Student: An arginine on a helix of the target, the bacterial phosphohistidine phosphatase SixA, meets two acidic loop residues of an 80-residue minibinder.

The target sequence is: MNLYIMRHAEAEDEVESGSDEARPLTVRGRERTRDAAGGLRALGLRFDVILTSSLLRAAETAELVADEYASNPPPQVLPALSPDVSPREALAALAPFAHQGEVLVVGHEPQLSKLVALLLTSDDTLAIRLKKGACVALDLSKTIEPGAGELRWMLTQRQLRKLRKS

The starting binder is: RSKAEEIQGKNVKLKAVAEYKGYTIIVFENLDNGKLYMMAPENTDDEDDTLIIAAMYDGLTPEEVVEIAKALIDFFLSLR

The two are predicted to dock like this:
């Protein structure tokens, strides 16, 4: 499995939406996500599975990425991508997808950076942070266990957007 | 506080730091498997616009990883 880990894009404040769960992407967040999805397409990426948390900002980010390429599947909710779930539980929830080729997950900090750290180094203390819309690519072709991941690349949303225009 | 100090964790060891065209190249060793990894944050206060990361595999020196990082920075700077 190749695993792609993306943090949701810029979202409206909770004051605007009335609840954290209902915070949508900003206009800028949506536009930048479309451009970044174009960058993923320019890299030749398509996804066999797209997983998202149930929070609106993550689901909208995943939908915009899915929409960029007709062969992408619609996103599906993986409850373990909820920001209150531990990185180890999120990792365990990926096991059913181990036979899939290209898997995208969209979620939240700090869970995603801890999941990356856990896959690369067997614990979650590596102080990598994903900026909004950043994407990490991991090679998990050997196994889906702590420390078994190999880092292929990590790109910011800005870098993905620049790759679209190349 | 340096960007290298901000990135360190329990299971990594800093191997090299270099400055290149407004980026701080940071090479660290994963102590679990001995592989070298590289991060190259842009030297800016703008959090929305600031990160290049590329991975490295076993069998390279930290100096060789720094040279690869410079090539990646040149590539990303060449994009419009």
């Amino acid at each position: 499995m190749n695993l792609y880990i993306m943090r949701h894009a810029e979202a409206e404040d909770e004051v605007e939406s009335g609840s954290d769960e209902a915070r949508p992407l900003t206009v800028r967040g949506r536009e930048r996500t479309r451009d970044a999805a174009g960058g993923l397409r320019a890299l030749g990426l398509r996804f066999d599975v797209i997983l998202t948390s149930s929070l609106l900002r993550a689901a909208e980010t995943a939908e915009l990425v899915a929409d960029e390429y007709a062969s992408n599947p619609p996103p599906q909710v993986l409850p373990a991508l909820s920001p209150d779930v531990s990185p180890r539980e999120a990792l365990a929830a990926l096991a059913p997808f181990a036979h899939q080729g290209e898997v995208l997950v969209v979620g939240h900090e700090p869970q995603l950076s801890k999941l990356v750290a856990l896959l690369l180094t067997s614990d979650d203390t590596l102080a990598i942070r994903l900026k909004k819309g950043a994407c990490v690519a991991l090679d998990l072709s050997k196994t889906i266990e702590p420390g078994a991941g190999e880092l292929r690349w990590m790109l910011t949303q800005r870098q993905l957007r620049k790759l679209r225009k190349s | 506080r340096s960007k290298a100090e901000e990135i360190q964790g329990k299971n990594v060891k800093l191997k090299a730091v270099a400055e290149y065209k407004g980026y701080t190249i940071i090479v660290f060793e994963n102590l679990d498997n001995g592989k070298l990894y590289m991060m190259a944050p842009e030297n800016t206060d703008d959090e929305d616009d600031t990160l290049i990361i590329a991975a490295m595999y076993d069998g390279l020196t930290p100096e060789e990883v720094v040279e690869i990082a410079k090539a990646l920075i040149d590539f990303f700077l060449s994009l419009r």

What surrounds that arginine?

Tutor: It is target R158, in a site that mixes basic side chains with nonpolar ones such as I128, L151 and L163. All the structures and binding outcomes here are computed, and none has been measured. Each design mutates the best binder so far, the parent sequence.

Student: Binder strand residue M39 rests on target I128, and loop residue L51 grazes target T156 and Q159. Would you expect M39F+L51D to loosen the binder's hold?

Tutor: No, the predicted hold is far tighter, and this becomes the parent sequence. F39 contacts target L126, I128 and L151, while D51 forms a salt bridge with target R158. The ring may fill the nonpolar patch better, and the acid suits its basic surroundings, but their contributions aren't separated.

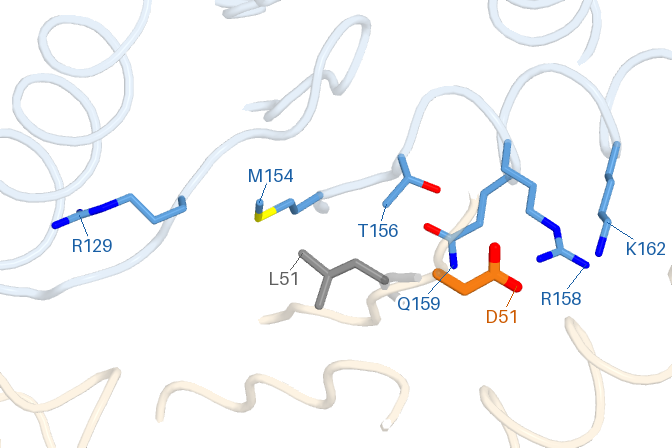
L51D near target T156, R158 and Q159, with the old side chain gray, the new one orange and target residues blue. Each close-up shows one of several predicted models, with close polar atoms joined by dashes; only those that persist from model to model count as bonds in the text.

Student: Binder E47 pairs with target K131, and F75 brushes target L163. Explain what E47K+F75W does to binding.

Tutor: It impairs predicted binding. W75 settles against target L163, but K47 has a backbone hydrogen bond to target K131 in place of the salt bridge. Losing that attraction may outweigh the added packing.

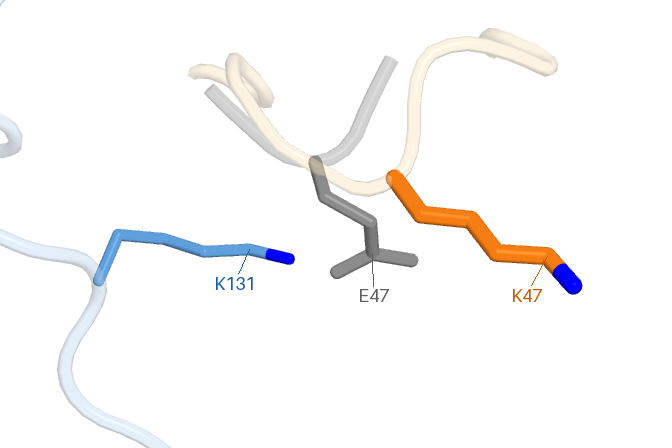
E47K beside target K131.

Student: Binder Y37 lies against target L120 and hydrogen-bonds to its backbone. Up, down or flat: how does Y37A affect binding?

Tutor: Far down, in the prediction. A37 makes no steady target contact, so this strand position probably needs more than a methyl group to reach across.

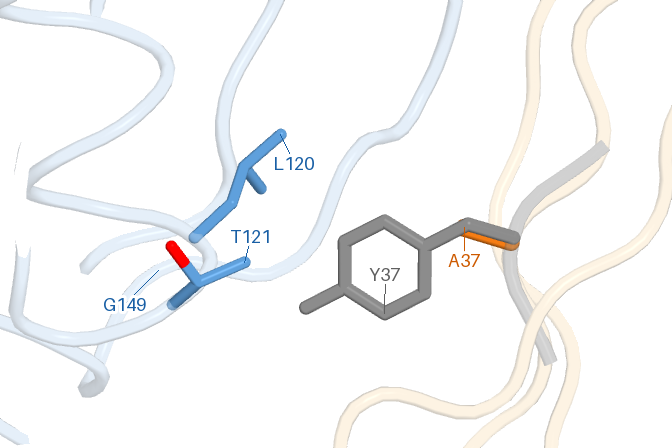
Y37A near target L120, T121 and G149.

Student: Binder Q8 skims target T125, L126 and A127, while F39 covers the nonpolar patch. How do you rate Q8H+F39I?

Tutor: Very harmful to modelled binding. H8 only grazes target L126, and I39 scarcely reaches target I128. The shorter, branched isoleucine probably can't cover what the ring does, though H8 may share the blame.

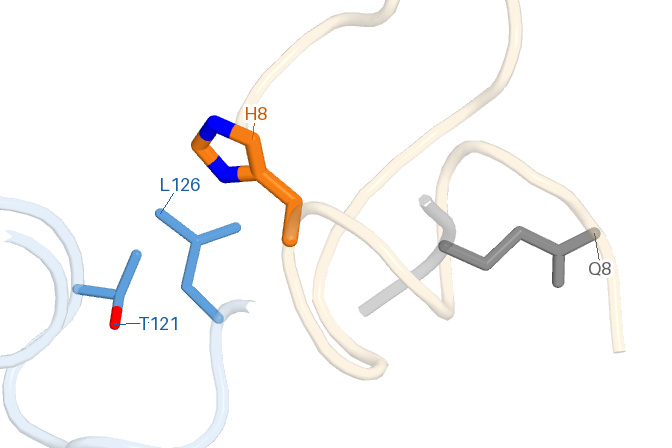
Q8H near target T121 and L126, with the old binder laid onto the new pose.

Student: Binder D32 hydrogen-bonds to target S122, and I52 contacts target M154, T156 and Q159. Does D32V+I52Q strengthen binding?

Tutor: Yes, predicted binding is stronger, and both mutations carry forward. V32 nestles against target T121 and G147, while Q52 keeps the target T156 and Q159 contacts. Nonpolar packing may suit the loop at 32 better than a charge, but neither mutation appears alone.

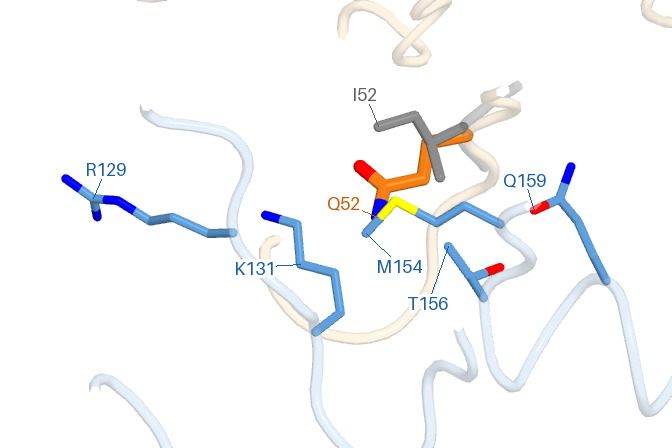
I52Q among target K131, M154, T156 and Q159.

Student: Binder D49 forms salt bridges with target R32 and R161 and contacts R158, while binder L79 leans on target K162. Would you expect D49W+L79W to loosen the hold?

Tutor: Yes, the computed hold loosens. W79 spreads over target Q159, K162 and L163, but W49 has no steady partner. Removing an acid from among arginines plausibly costs more than the new packing returns.

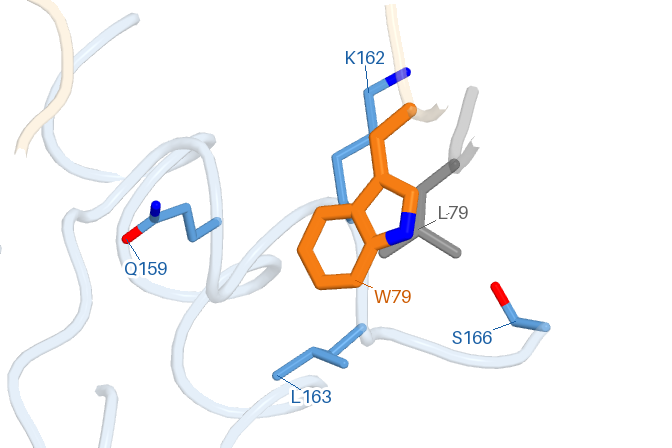
L79W near target Q159, K162 and L163.

Student: Binder Y37 now sits against target L120 and L151. Explain what Y37L does.

Tutor: It enhances predicted binding and joins the parent sequence. L37 contacts target L151, and binder M56 gains a backbone-to-backbone hydrogen bond with that same residue. Leucine seems to supply the bulk alanine lacks while letting the strands meet better than tyrosine does.

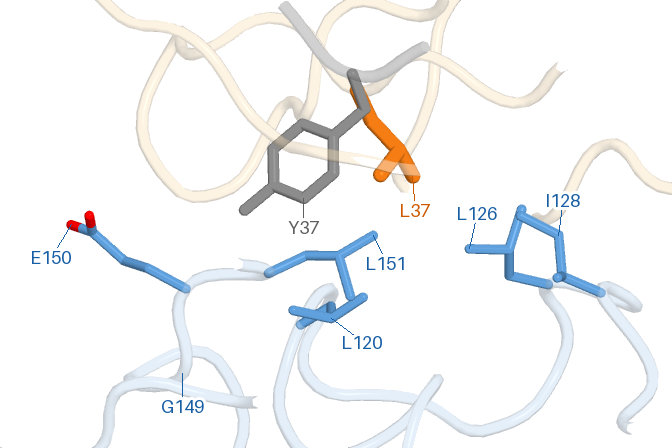
Y37L among target L120, L126, I128 and L151.

Student: Binder E42 and D51 both form salt bridges with target R158, and D51 another with target K162. Up, down or flat for E42Q+D51A?

Tutor: Flat, as modelled, so the parent sequence stays. Q42 hydrogen-bonds to target R158, and A51 still touches target Q159. These bridges appear dispensable here, perhaps because water competes for the charges. That hints that F39 matters more in the earlier M39F+L51D pair.

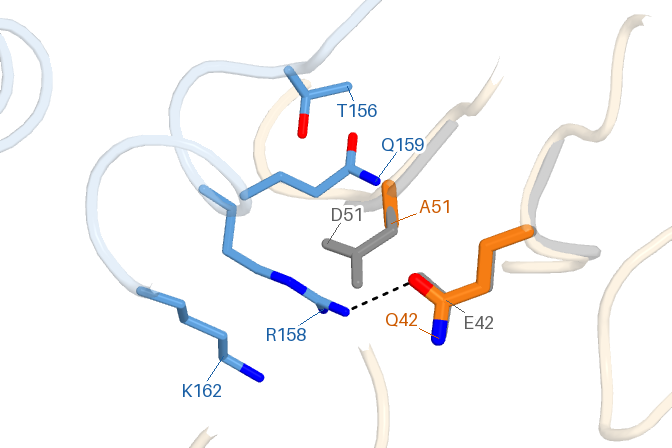
D51A and E42Q near target R158, Q159 and K162.

Student: Binder L79 rests on target K162. Rate L79T.

Tutor: Harmful, by the prediction. T79 still touches target K162, so its own contacts don't explain the drop. Binder K35 and Q52 lose some packing elsewhere, and a small polar side chain may cover the lysine's hydrocarbon stem less well.

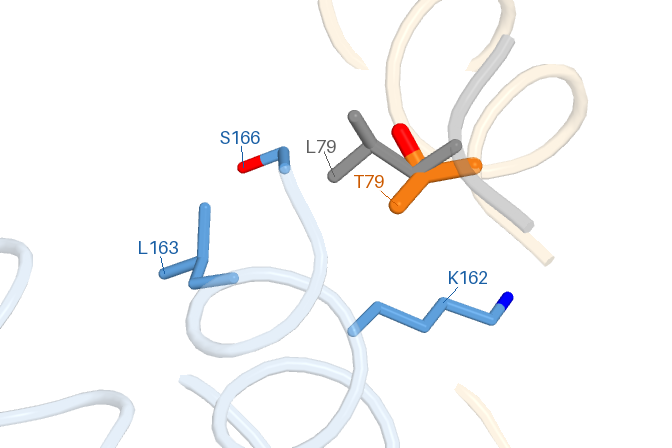
L79T near target K162, L163 and S166.

Student: Binder I7 touches target A127 and pairs with its backbone, while Q52 lies against target K131 and T156. Does I7L+Q52F strengthen binding?

Tutor: No, expected binding stays about the same, and neither mutation is kept. L7 shifts its packing to target I128 and F52 to target M154, both retaining their backbone hydrogen bonds. It looks like an even trade.

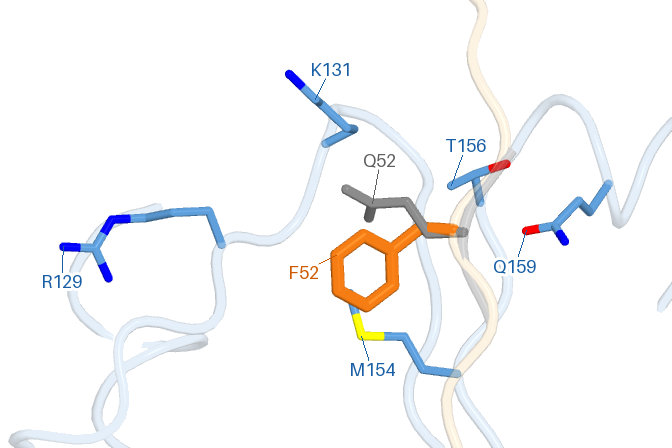
Q52F among target K131, M154, T156 and Q159.

Student: Binder E6 hardly meets target A127, and F75 presses on target L163. Would you expect E6F+F75V to loosen the hold?

Tutor: Yes, the predicted hold loosens greatly. Neither new residue contacts the target steadily. Valine is probably too short to reach target L163, and it favors helices less, although F6 could also contribute.

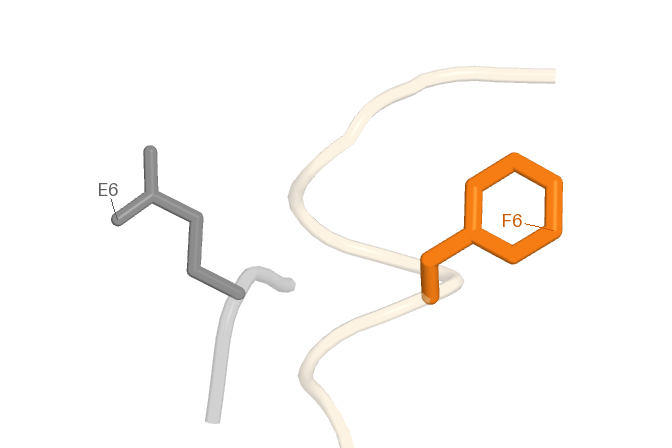
E6F, with the old binder laid onto the new pose and no target residue close enough to draw.

Student: Binder G9 brushes target T125 and L126, while D49 holds target R158 through charge, packing and a backbone hydrogen bond. Explain what G9P+D49F does.

Tutor: It impairs computed binding. P9 gains packing with target L126, but F49 only skims target R158, and binder I7 loses its backbone pairing. Either the missing acid or a loop stiffened by proline could be responsible.

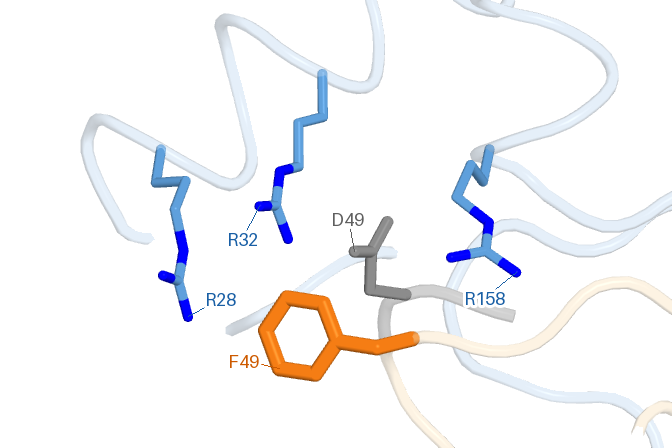
D49F near target R28, R32 and R158.

Student: Binder K35 pairs with target E150 but sits near the like charge of target K142, and F39 contacts target I128. Up, down or flat for K35Y+F39Y?

Tutor: Predicted binding goes sharply down. Y35 touches target L151 but loses the salt bridge, and Y39 has no steady contact. A hydroxyl may be unwelcome in the nonpolar patch, though the lost charge pair could matter too.

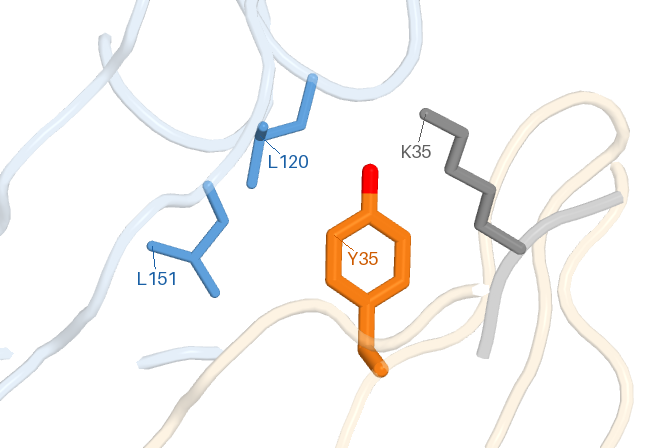
K35Y near target L120 and L151, with the old binder laid onto the new pose.

Student: Binder Q8 grazes target T125 and L126, and F76 sits among target L155, Q159 and L163. Rate Q8F+F76Y.

Tutor: Harmful to expected binding. Y76 keeps the same neighbors, and F8 takes over from binder I7 in pairing with the backbone of target A127. The contacts offer no clear cause, though burying a hydroxyl could be costly.

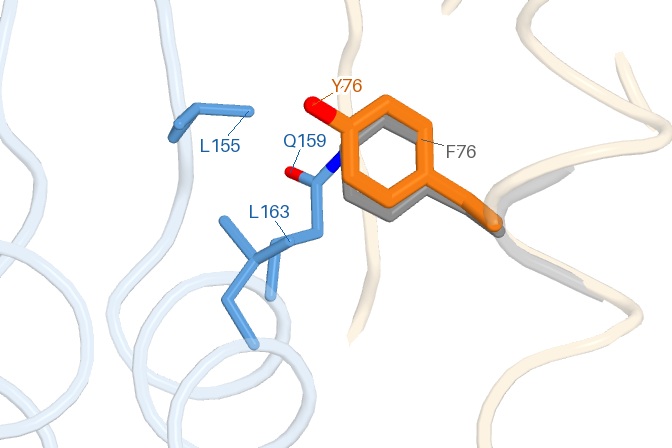
F76Y among target L155, Q159 and L163.

Student: Binder E6 and E47 lightly touch target A127 and K131, respectively. Does E6R+E47N strengthen binding?

Tutor: No, modelled binding is about the same, and the parent sequence stands. R6 remains peripheral, while N47's backbone hydrogen-bonds to target K131. Neither glutamate seems to contribute much in this parent sequence.

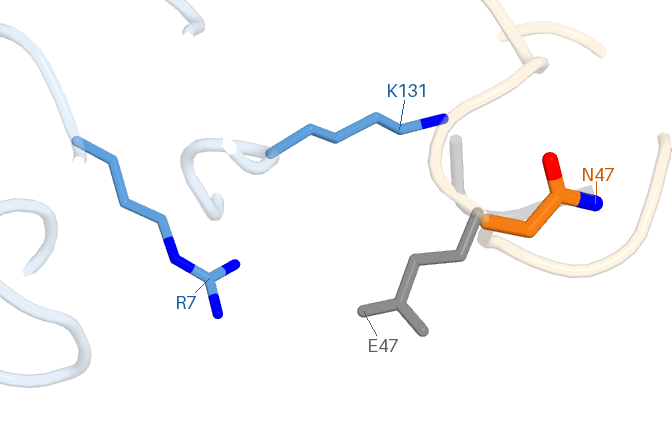
E47N near target R7 and K131.

Student: Binder V12 only just reaches target T121 and L126. Would you expect V12A to loosen the hold?

Tutor: No, the predicted hold is essentially unchanged, and valine stays. A12 still grazes target L126, which binder L37 now contacts. Trimming such a marginal side chain probably costs little.

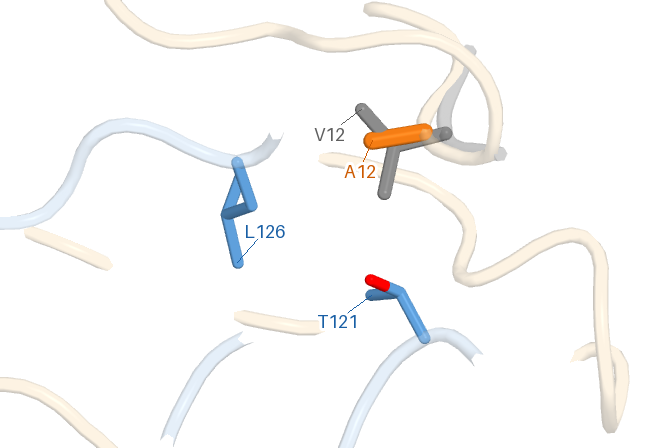
V12A near target T121 and L126.

Student: Which design comes out best overall?

Tutor: The one carrying D32V+Y37L+M39F+L51D+I52Q, which is predicted to bind far better than the start.

Its sequence is: RSKAEEIQGKNVKLKAVAEYKGYTIIVFENLVNGKLLMFAPENTDDEDDTDQIAAMYDGLTPEEVVEIAKALIDFFLSLR

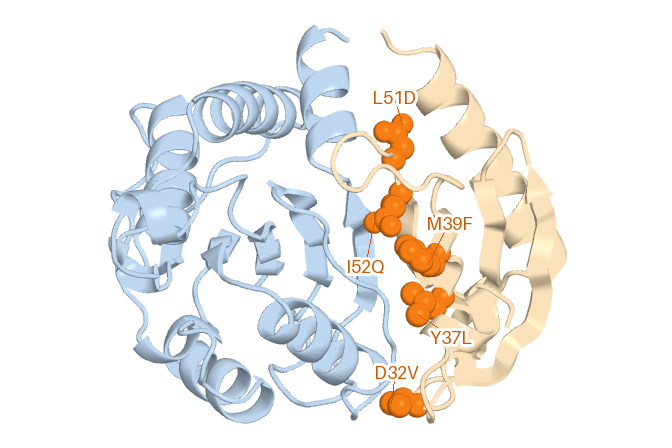
The final complex, with the target pale blue, the binder pale orange and side chains that differ from the start as orange spheres.

Student: So what does this target want from a binder?

Tutor: The predictions favor well-fitted nonpolar side chains facing target I128 and L151. At binder position 37, single mutations rank leucine above tyrosine, and tyrosine far above alanine. At 39, phenylalanine looks preferable to methionine, isoleucine or tyrosine, though only paired mutations support that. Binder V32 and Q52 are favored together, and backbone hydrogen bonds join binder A54 and M56 to the target's strand.

Against target L163 and K162, the predictions favor keeping binder F75, F76 and L79. They also favor an acid at binder 49 beside target R158, and possibly lysine at 35 beside target E150. The acids at binder 42 and 51 appear replaceable, and position 12 tolerates trimming.

What they most clearly disfavor in the binder is alanine at 37 and threonine at 79. Paired mutations also warn against aromatics at 49, resizing 75, and adding a hydroxyl to the rings at 39 or 76.